User: The target is a bacterial translation initiation factor, possibly a single domain of it: MKKRPTSSDGLVYSTNKNLGTAREPSTLPPQQQDLRLHLDRLKGNKEVTRIVGFVGKDADLEDLGRTLKSKCGVGGNTKDGVILLQGDHRDKVLAFLAEKGYKAKKAGG
The starting nanobody is: QVQLQESGGGLVQAGGSLRLSCAASGYTFGIHMMGWYRQAPGKEREFVAAINRDGSTDYADSVKGRFTISRDNAKNTVYLQMNSLKPEDTAVYYCAALAERDDYYTLYWGQGTQVTVSS

Structure prediction before any mutation:
């Protein structure tokens, strides 16, 4: 009897959903994004605002990250689909995201 | 919905002062922040000042020390005191309110009020 470790008949290990793995996904319009803002509390009373859920090209995410760093006047990093900003800037970020038409919320509730 | 009514715009000489007001009505329980944005002709709308529910404030660098945001919670009204006005402050000033509903945040806008600073 043949054993198959995959999940489906004829489905090639979800690679059809990943046909664009060599290509970045198209950036969703802001109103189709669903962004979540976390506040991470680190050692030494340091706080980081973490923004997740962006769907789109890495270049567009990096542009958003640069804009948010500038608007908040803080350091930060954009990596692996995530924007990190030094400090708690969730309300300021939410105001900016709402201004641009993004759907966004605070996570952890 | 949140509705915002602005007042206090006008023409003022450079070095002068002006006070803007914005009253919020409707569903005000969800407001987390109120503030002011401005847009000069041919430019993008830019942040000016905000006051959060906890009373903390934020300002754009270009207005720090000259503009003061304040709030009257009993009236759901915010004020922008603008001192030492410069021609570069000329813009349409928009009141904005950040409101939460069902965990999602929406930014509501006033109609805008013109501020013109002559040299």
């Amino acid at each position: 009897m043949k054993k198959r470790p995959t999940s489906s008949d004829g489905l090639v290990y979800s690679t059809n959903k990943n046909l664009g793995t060599a290509r970045e996904p198209s950036t969703l319009p802001p109103q189709q994004q669903d962004l979540r803002l976390h506040l991470d509390r680190l050692k030494g009373n340091k706080e980081v605002t973490r923004i997740v859920g962006f769907v789109g090209k890495d270049a567009d995410l990096e542009d958003l990250g640069r804009t948010l760093k500038s608007k908040c006047g803080v350091g930060g990093n954009t990596k692996d689909g995530v924007i990190l900003l030094q400090g708690d800037h969730r309300d300021k970020v939410l105001a900016f995201l709402a201004e641009k038409g993004y759907k966004a919320k605070k996570a952890g509730g | 919905q949140v509705q915002l009514q602005e007042s206090g715009g006008g023409l003022v000489q450079a070095g002068g002062s002006l006070r803007l007001s914005c009253a919020a009505s409707g569903y005000t329980f969800g407001i987390h922040m109120m503030g002011w944005y401005r847009q000069a002709p041919g430019k993008e709308r830019e942040f000016v000042a905000a006051i959060n529910r906890d009373g903390s404030t934020d300002y754009a660098d270009s207005v720090k020390g000259r503009f003061t945001i304040s709030r009257d919670n009993a009236k759901n009204t915010v004020y922008l005191q603008m001192n030492s006005l410069k021609p570069e402050d000329t813009a349409v000033y928009y009141c904005a309110a950040l409101a939460e509903r069902d965990d999602y945040y929406t930014l509501y806008w006033g109609q805008g009020t013109q501020v013109t600073v002559s040299s």
Where do they meet?

Advisor: The binder, mainly through CDR3, covers a target helix including K92, L94, A95, A98 and E99, the strand A104 to K106, and loop residues D34 and K103. Numbering is sequential along each chain, not an antibody scheme. All structures and outcomes here are computed, with no experimental confirmation.

User: Binder D58 in CDR2 forms a salt bridge with target K92. Binder Y104 in CDR3 hydrogen-bonds to target D34 and lies against K103 to K105. Judge the D58E, Y104E variant: does binding drop?

Advisor: Yes, predicted binding drops sharply, leaving no reliable pose. Glutamate at 104 removes the ring and may repel target D34, though either swap could contribute.

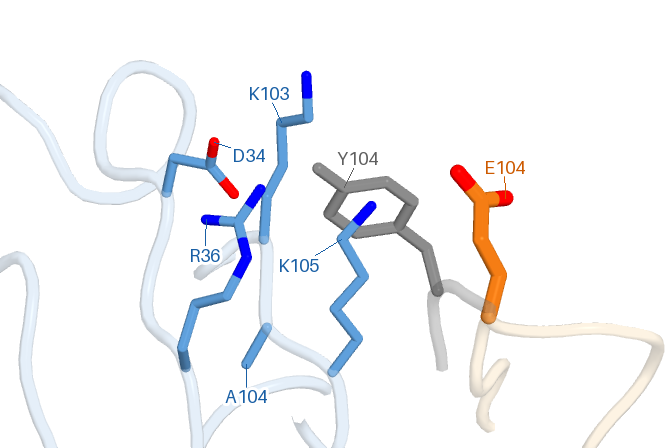
Y104E near target D34, R36 and K103 to K105, with the old side chain gray, the new orange and the target blue. In every panel, a dashed line is a polar contact in that particular model; the text follows the consensus of the predictions, so the two can differ.

User: Binder L107 in CDR3 rests on target A98 and E99. Is L107A with D58E likely to strengthen binding?

Advisor: No, it is expected to weaken it greatly. The placement becomes uncertain, perhaps because alanine cannot reach the helix, but D58E clouds the cause.

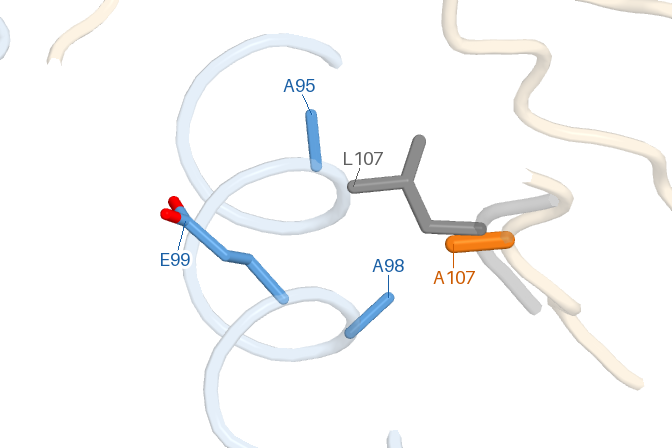
L107A overlaid on the earlier pose, beside target A95, A98 and E99.

User: Binder Y105 in CDR3 touches target L94, K105 and K106, and shares a backbone hydrogen bond with A104. Which direction does affinity move with Y105E and L107V?

Advisor: Far downward in the prediction, with no dependable complex. Both swaps shrink side chains, which plausibly costs nonpolar packing.

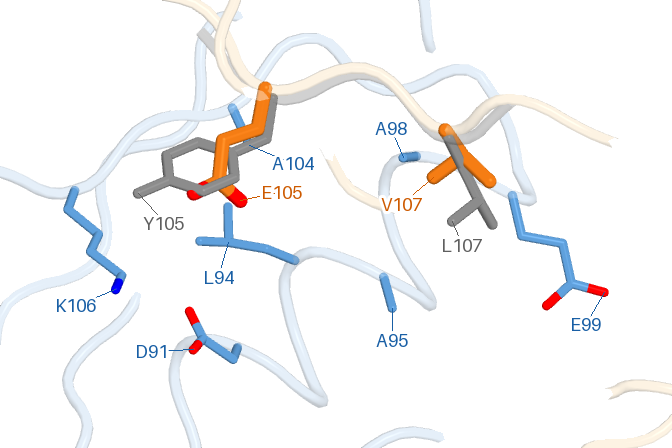
Y105E and L107V overlaid on the earlier pose, near target L94, A98, E99 and K106.

User: Judge Y104T with L107K, replacing the ring near target D34 and the leucine on target A98: does binding drop?

Advisor: Yes, computed binding drops steeply, and no clear pose emerges. Threonine may be too short, and any attraction between lysine and target E99 apparently cannot rescue the pair.

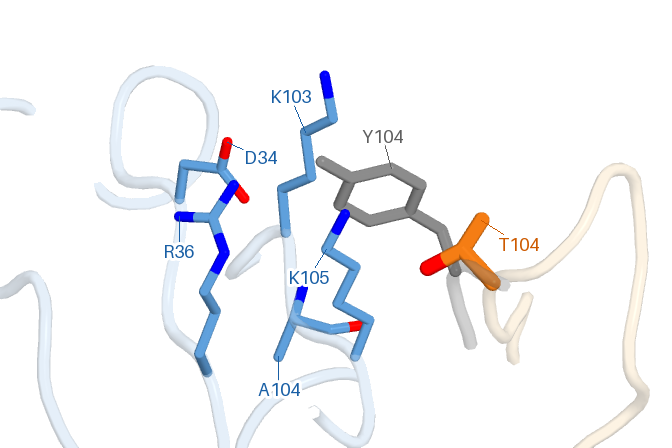
Y104T overlaid on the earlier pose, near target D34, R36 and K103 to K105.

User: Binder L98 in CDR3 sits against target L94 and A95. Is L98R likely to strengthen binding alongside D58I, which removes the charge facing target K92?

Advisor: No, modelled binding is far weaker, and the contacts are unresolved. Arginine may suit that nonpolar patch poorly, or the lost salt bridge may matter. The start remains the working design.

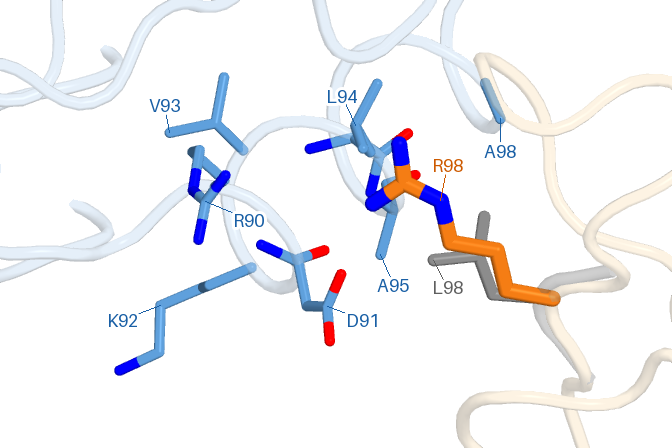
L98R overlaid on the earlier pose, beside target R90 to A95 and A98.

User: Binder D103 in CDR3 only grazes the target strand, while binder D58 pairs with target K92. Which way does affinity move with D58W and D103E?

Advisor: Upward, by prediction, and both swaps enter the working design. W58 leans on target K92 without a salt bridge, while E103 gains one with target K105. Glutamate's extra reach may explain the gain, though this step does not separate the swaps.

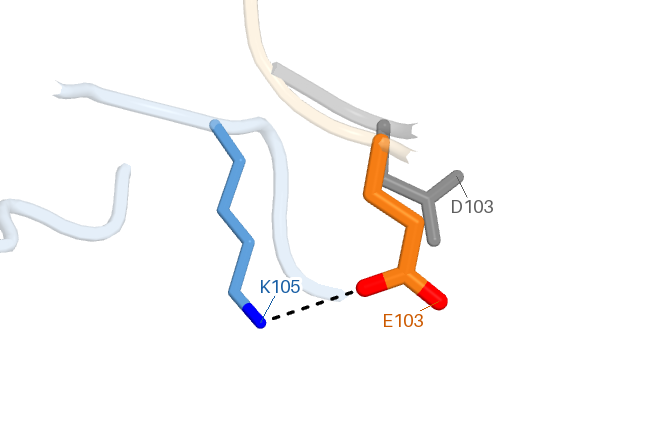
D103E with target K105.

User: Binder N52 in CDR2 brushes target D91, and binder W58 lies on target K92. Judge N52E with W58D: does binding drop?

Advisor: No, predicted binding climbs, and both are kept. The restored D58 touches target K92 and forms a salt bridge with target K71, so an acid plausibly suits these lysines. E52 sits near the like-charged target D91, which offers no obvious benefit.

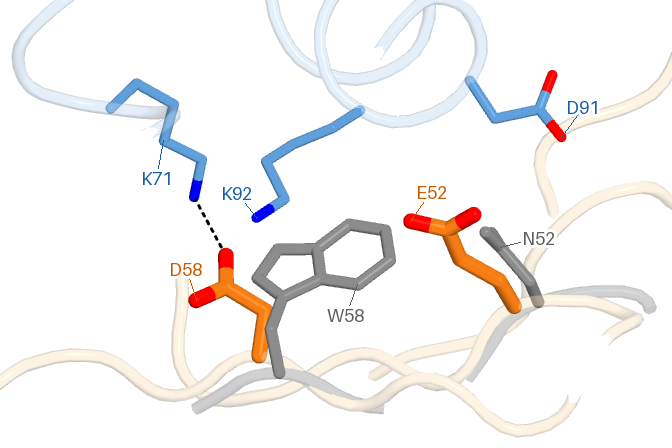
W58D and N52E with target K71, D91 and K92.

User: Binder Y105 lies between target L94 and the strand, and binder L107 meets target A98 and E99. Are Y105F and L107Y together likely to strengthen binding?

Advisor: No, they are predicted to weaken it severely, with no trustworthy placement. Tyrosine at 107 may crowd the helix, or the hydroxyl lost at 105 may matter.

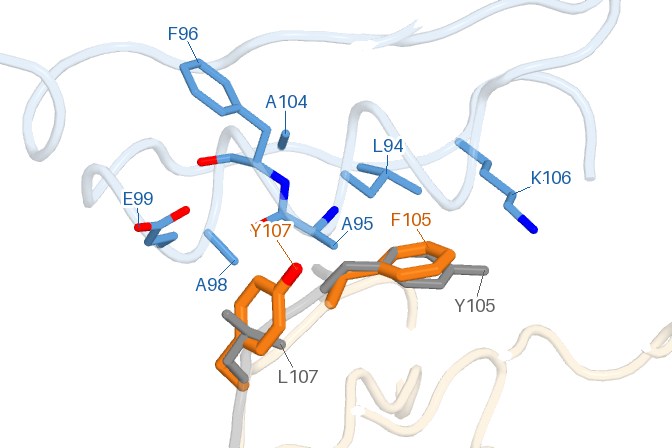
Y105F and L107Y overlaid on the earlier pose, near target L94, A98, E99 and K106.

User: Binder T106 in CDR3 makes only glancing contact with target A98. Where does affinity go with T106Y?

Advisor: Computed affinity goes upward, so T106Y joins the working design. The tyrosine also only skims target A98, so the contacts do not explain the gain.

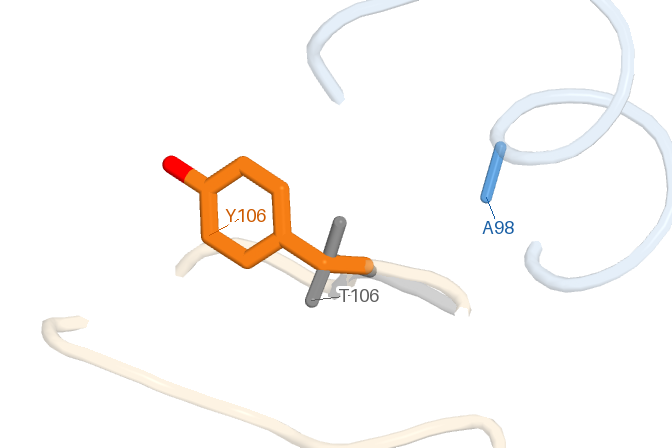
T106Y with target A98.

User: Binder Y104 still hydrogen-bonds to target D34 and covers K103 to K105. Judge Y104S alone: does binding drop?

Advisor: Yes, modelled binding drops heavily, and the pose is lost. Serine keeps a hydroxyl, but probably cannot reach target D34 or replace the ring's broad surface.

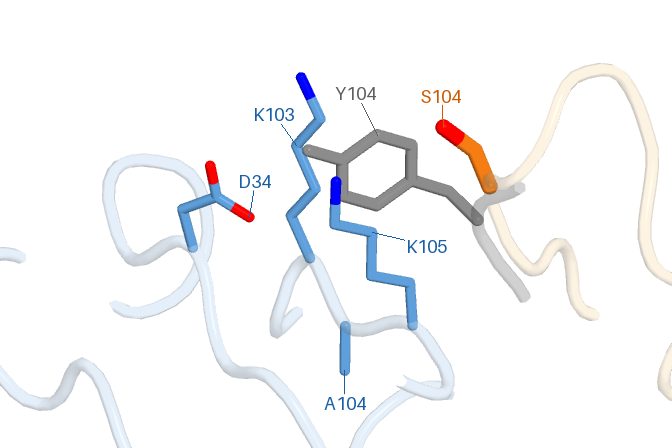
Y104S overlaid on the earlier pose, beside target D34 and K103 to K105.

User: Is Y105W, enlarging the ring against target L94, K105 and K106, likely to strengthen binding?

Advisor: No, expect much weaker binding, with no settled pose. The bulkier ring may fit badly and disturb the backbone hydrogen bond to target A104.

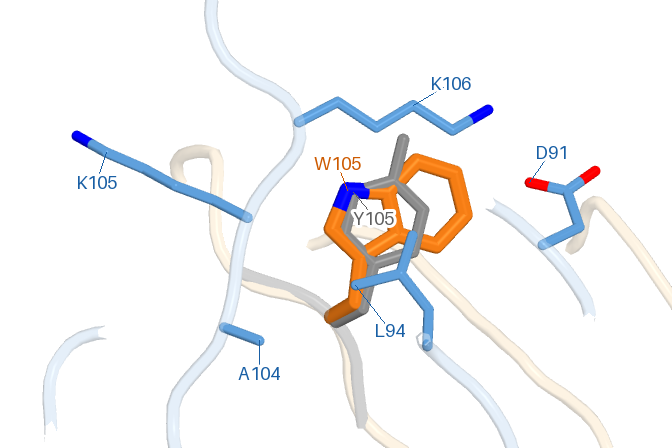
Y105W with target D91, L94 and A104 to K106.

User: Which direction does affinity move with Y104K, replacing the tyrosine that bonds to target D34?

Advisor: Steeply downward, as predicted, and the contacts cannot be assigned. Lysine could in principle pair with target D34, but it lacks a flat ring and may be repelled by target K103 and K105.

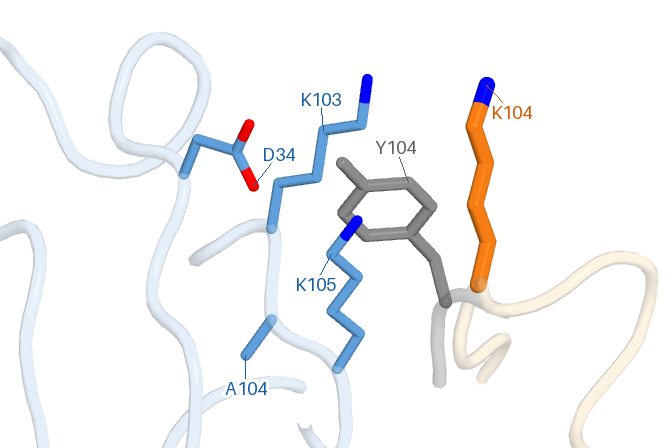
Y104K overlaid on the earlier pose, beside target D34 and K103 to K105.

User: Judge L107N, at the leucine resting on target A98 and E99: does binding drop?

Advisor: Yes, predicted binding falls far, without a credible complex. Asparagine is similar in size but polar, which suggests this part of the helix needs a nonpolar partner.

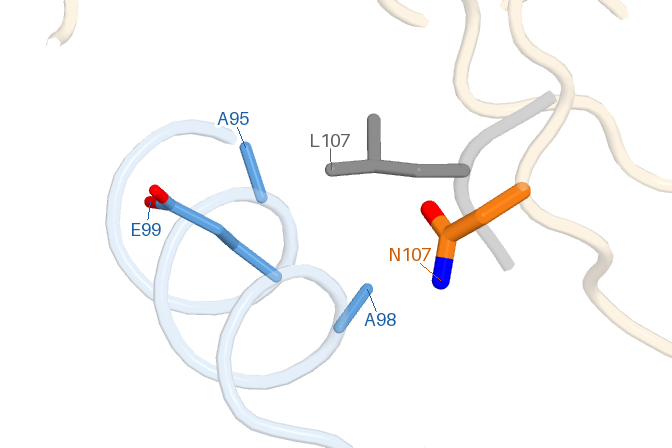
L107N overlaid on the earlier pose, beside target A95, A98 and E99.

User: Is Y105V, removing the ring between target L94 and K106, likely to strengthen binding?

Advisor: No, computed binding is much weaker, and the placement is unreliable. Valine is hydrophobic and favors strands, but is probably too short to fill the tyrosine's space.

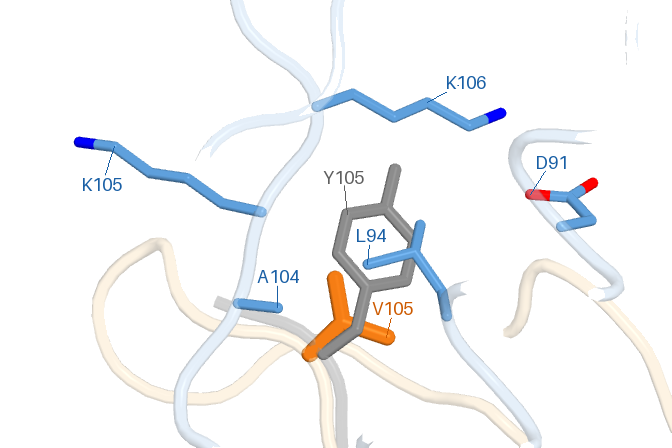
Y105V with target D91, L94 and A104 to K106.

User: Binder H32 in CDR1 lightly contacts target D91 and K106, and binder L98 now sits against target D91, L94 and A95. Which way does affinity move with H32D and L98Y?

Advisor: Modelled affinity moves far downward, with no firm pose. Tyrosine may overfill the space at the helix, and aspartate may repel target D91. Either could be responsible.

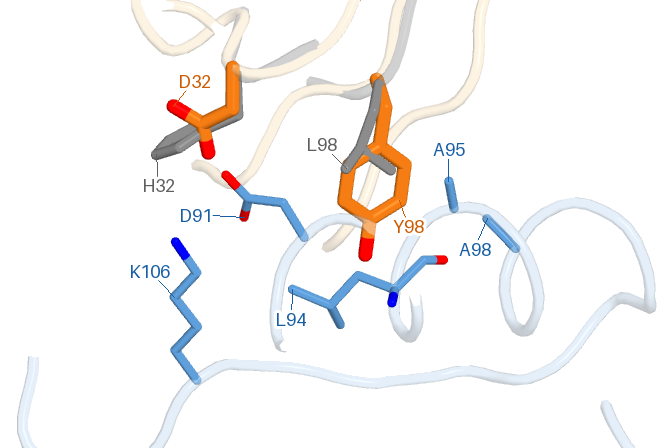
L98Y and H32D overlaid on the earlier pose, near target D91, L94, A95 and K106.

User: Judge L98N with Y104T, changing the leucine on target L94 and the tyrosine at target D34: does binding drop?

Advisor: Yes, it drops greatly in the prediction, and the geometry is uncertain. The pair probably gives up packing on both helix and strand.

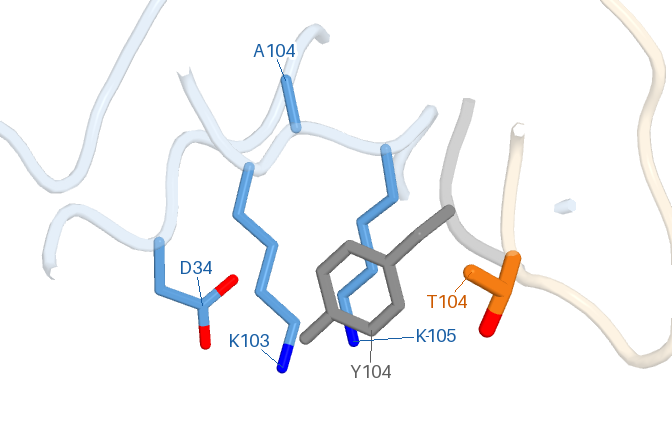
Y104T overlaid on the earlier pose, beside target D34 and K103 to K105.

User: Which design comes out best overall?

Advisor: The working design carrying N52E, D103E and T106Y, which is predicted to bind far better than the start: QVQLQESGGGLVQAGGSLRLSCAASGYTFGIHMMGWYRQAPGKEREFVAAIERDGSTDYADSVKGRFTISRDNAKNTVYLQMNSLKPEDTAVYYCAALAERDEYYYLYWGQGTQVTVSS

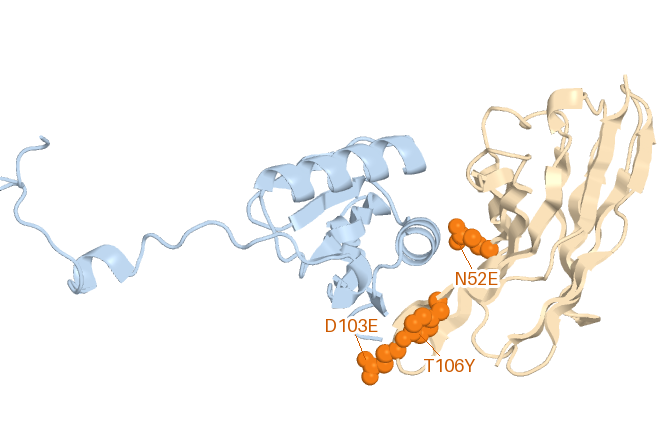
The whole final complex, with the target pale blue, the binder pale orange and side chains that differ from the start as orange spheres.

User: What does this target want from a binder?

Advisor: The predictions favor a closely fitted CDR3, with binder Y104 and Y105 along the target strand and binder L98 and L107 on the helix. Single swaps support tyrosine over serine or lysine at 104, tyrosine over tryptophan or valine at 105, and leucine over asparagine at 107. The case for L98 rests only on paired swaps. Binder M33 and Y37 add contacts with target D91 and E99 respectively, but are never varied.

Around that core, the predictions favor acids facing lysines: binder D58 toward target K71 and K92, and binder E103 toward target K105, although neither is tested alone. Tyrosine at binder 106 is favored for unclear reasons, and the value of binder E52 by itself is unknown. They argue against shrinking, enlarging or charging the core tyrosines and leucines, and against making those leucines polar.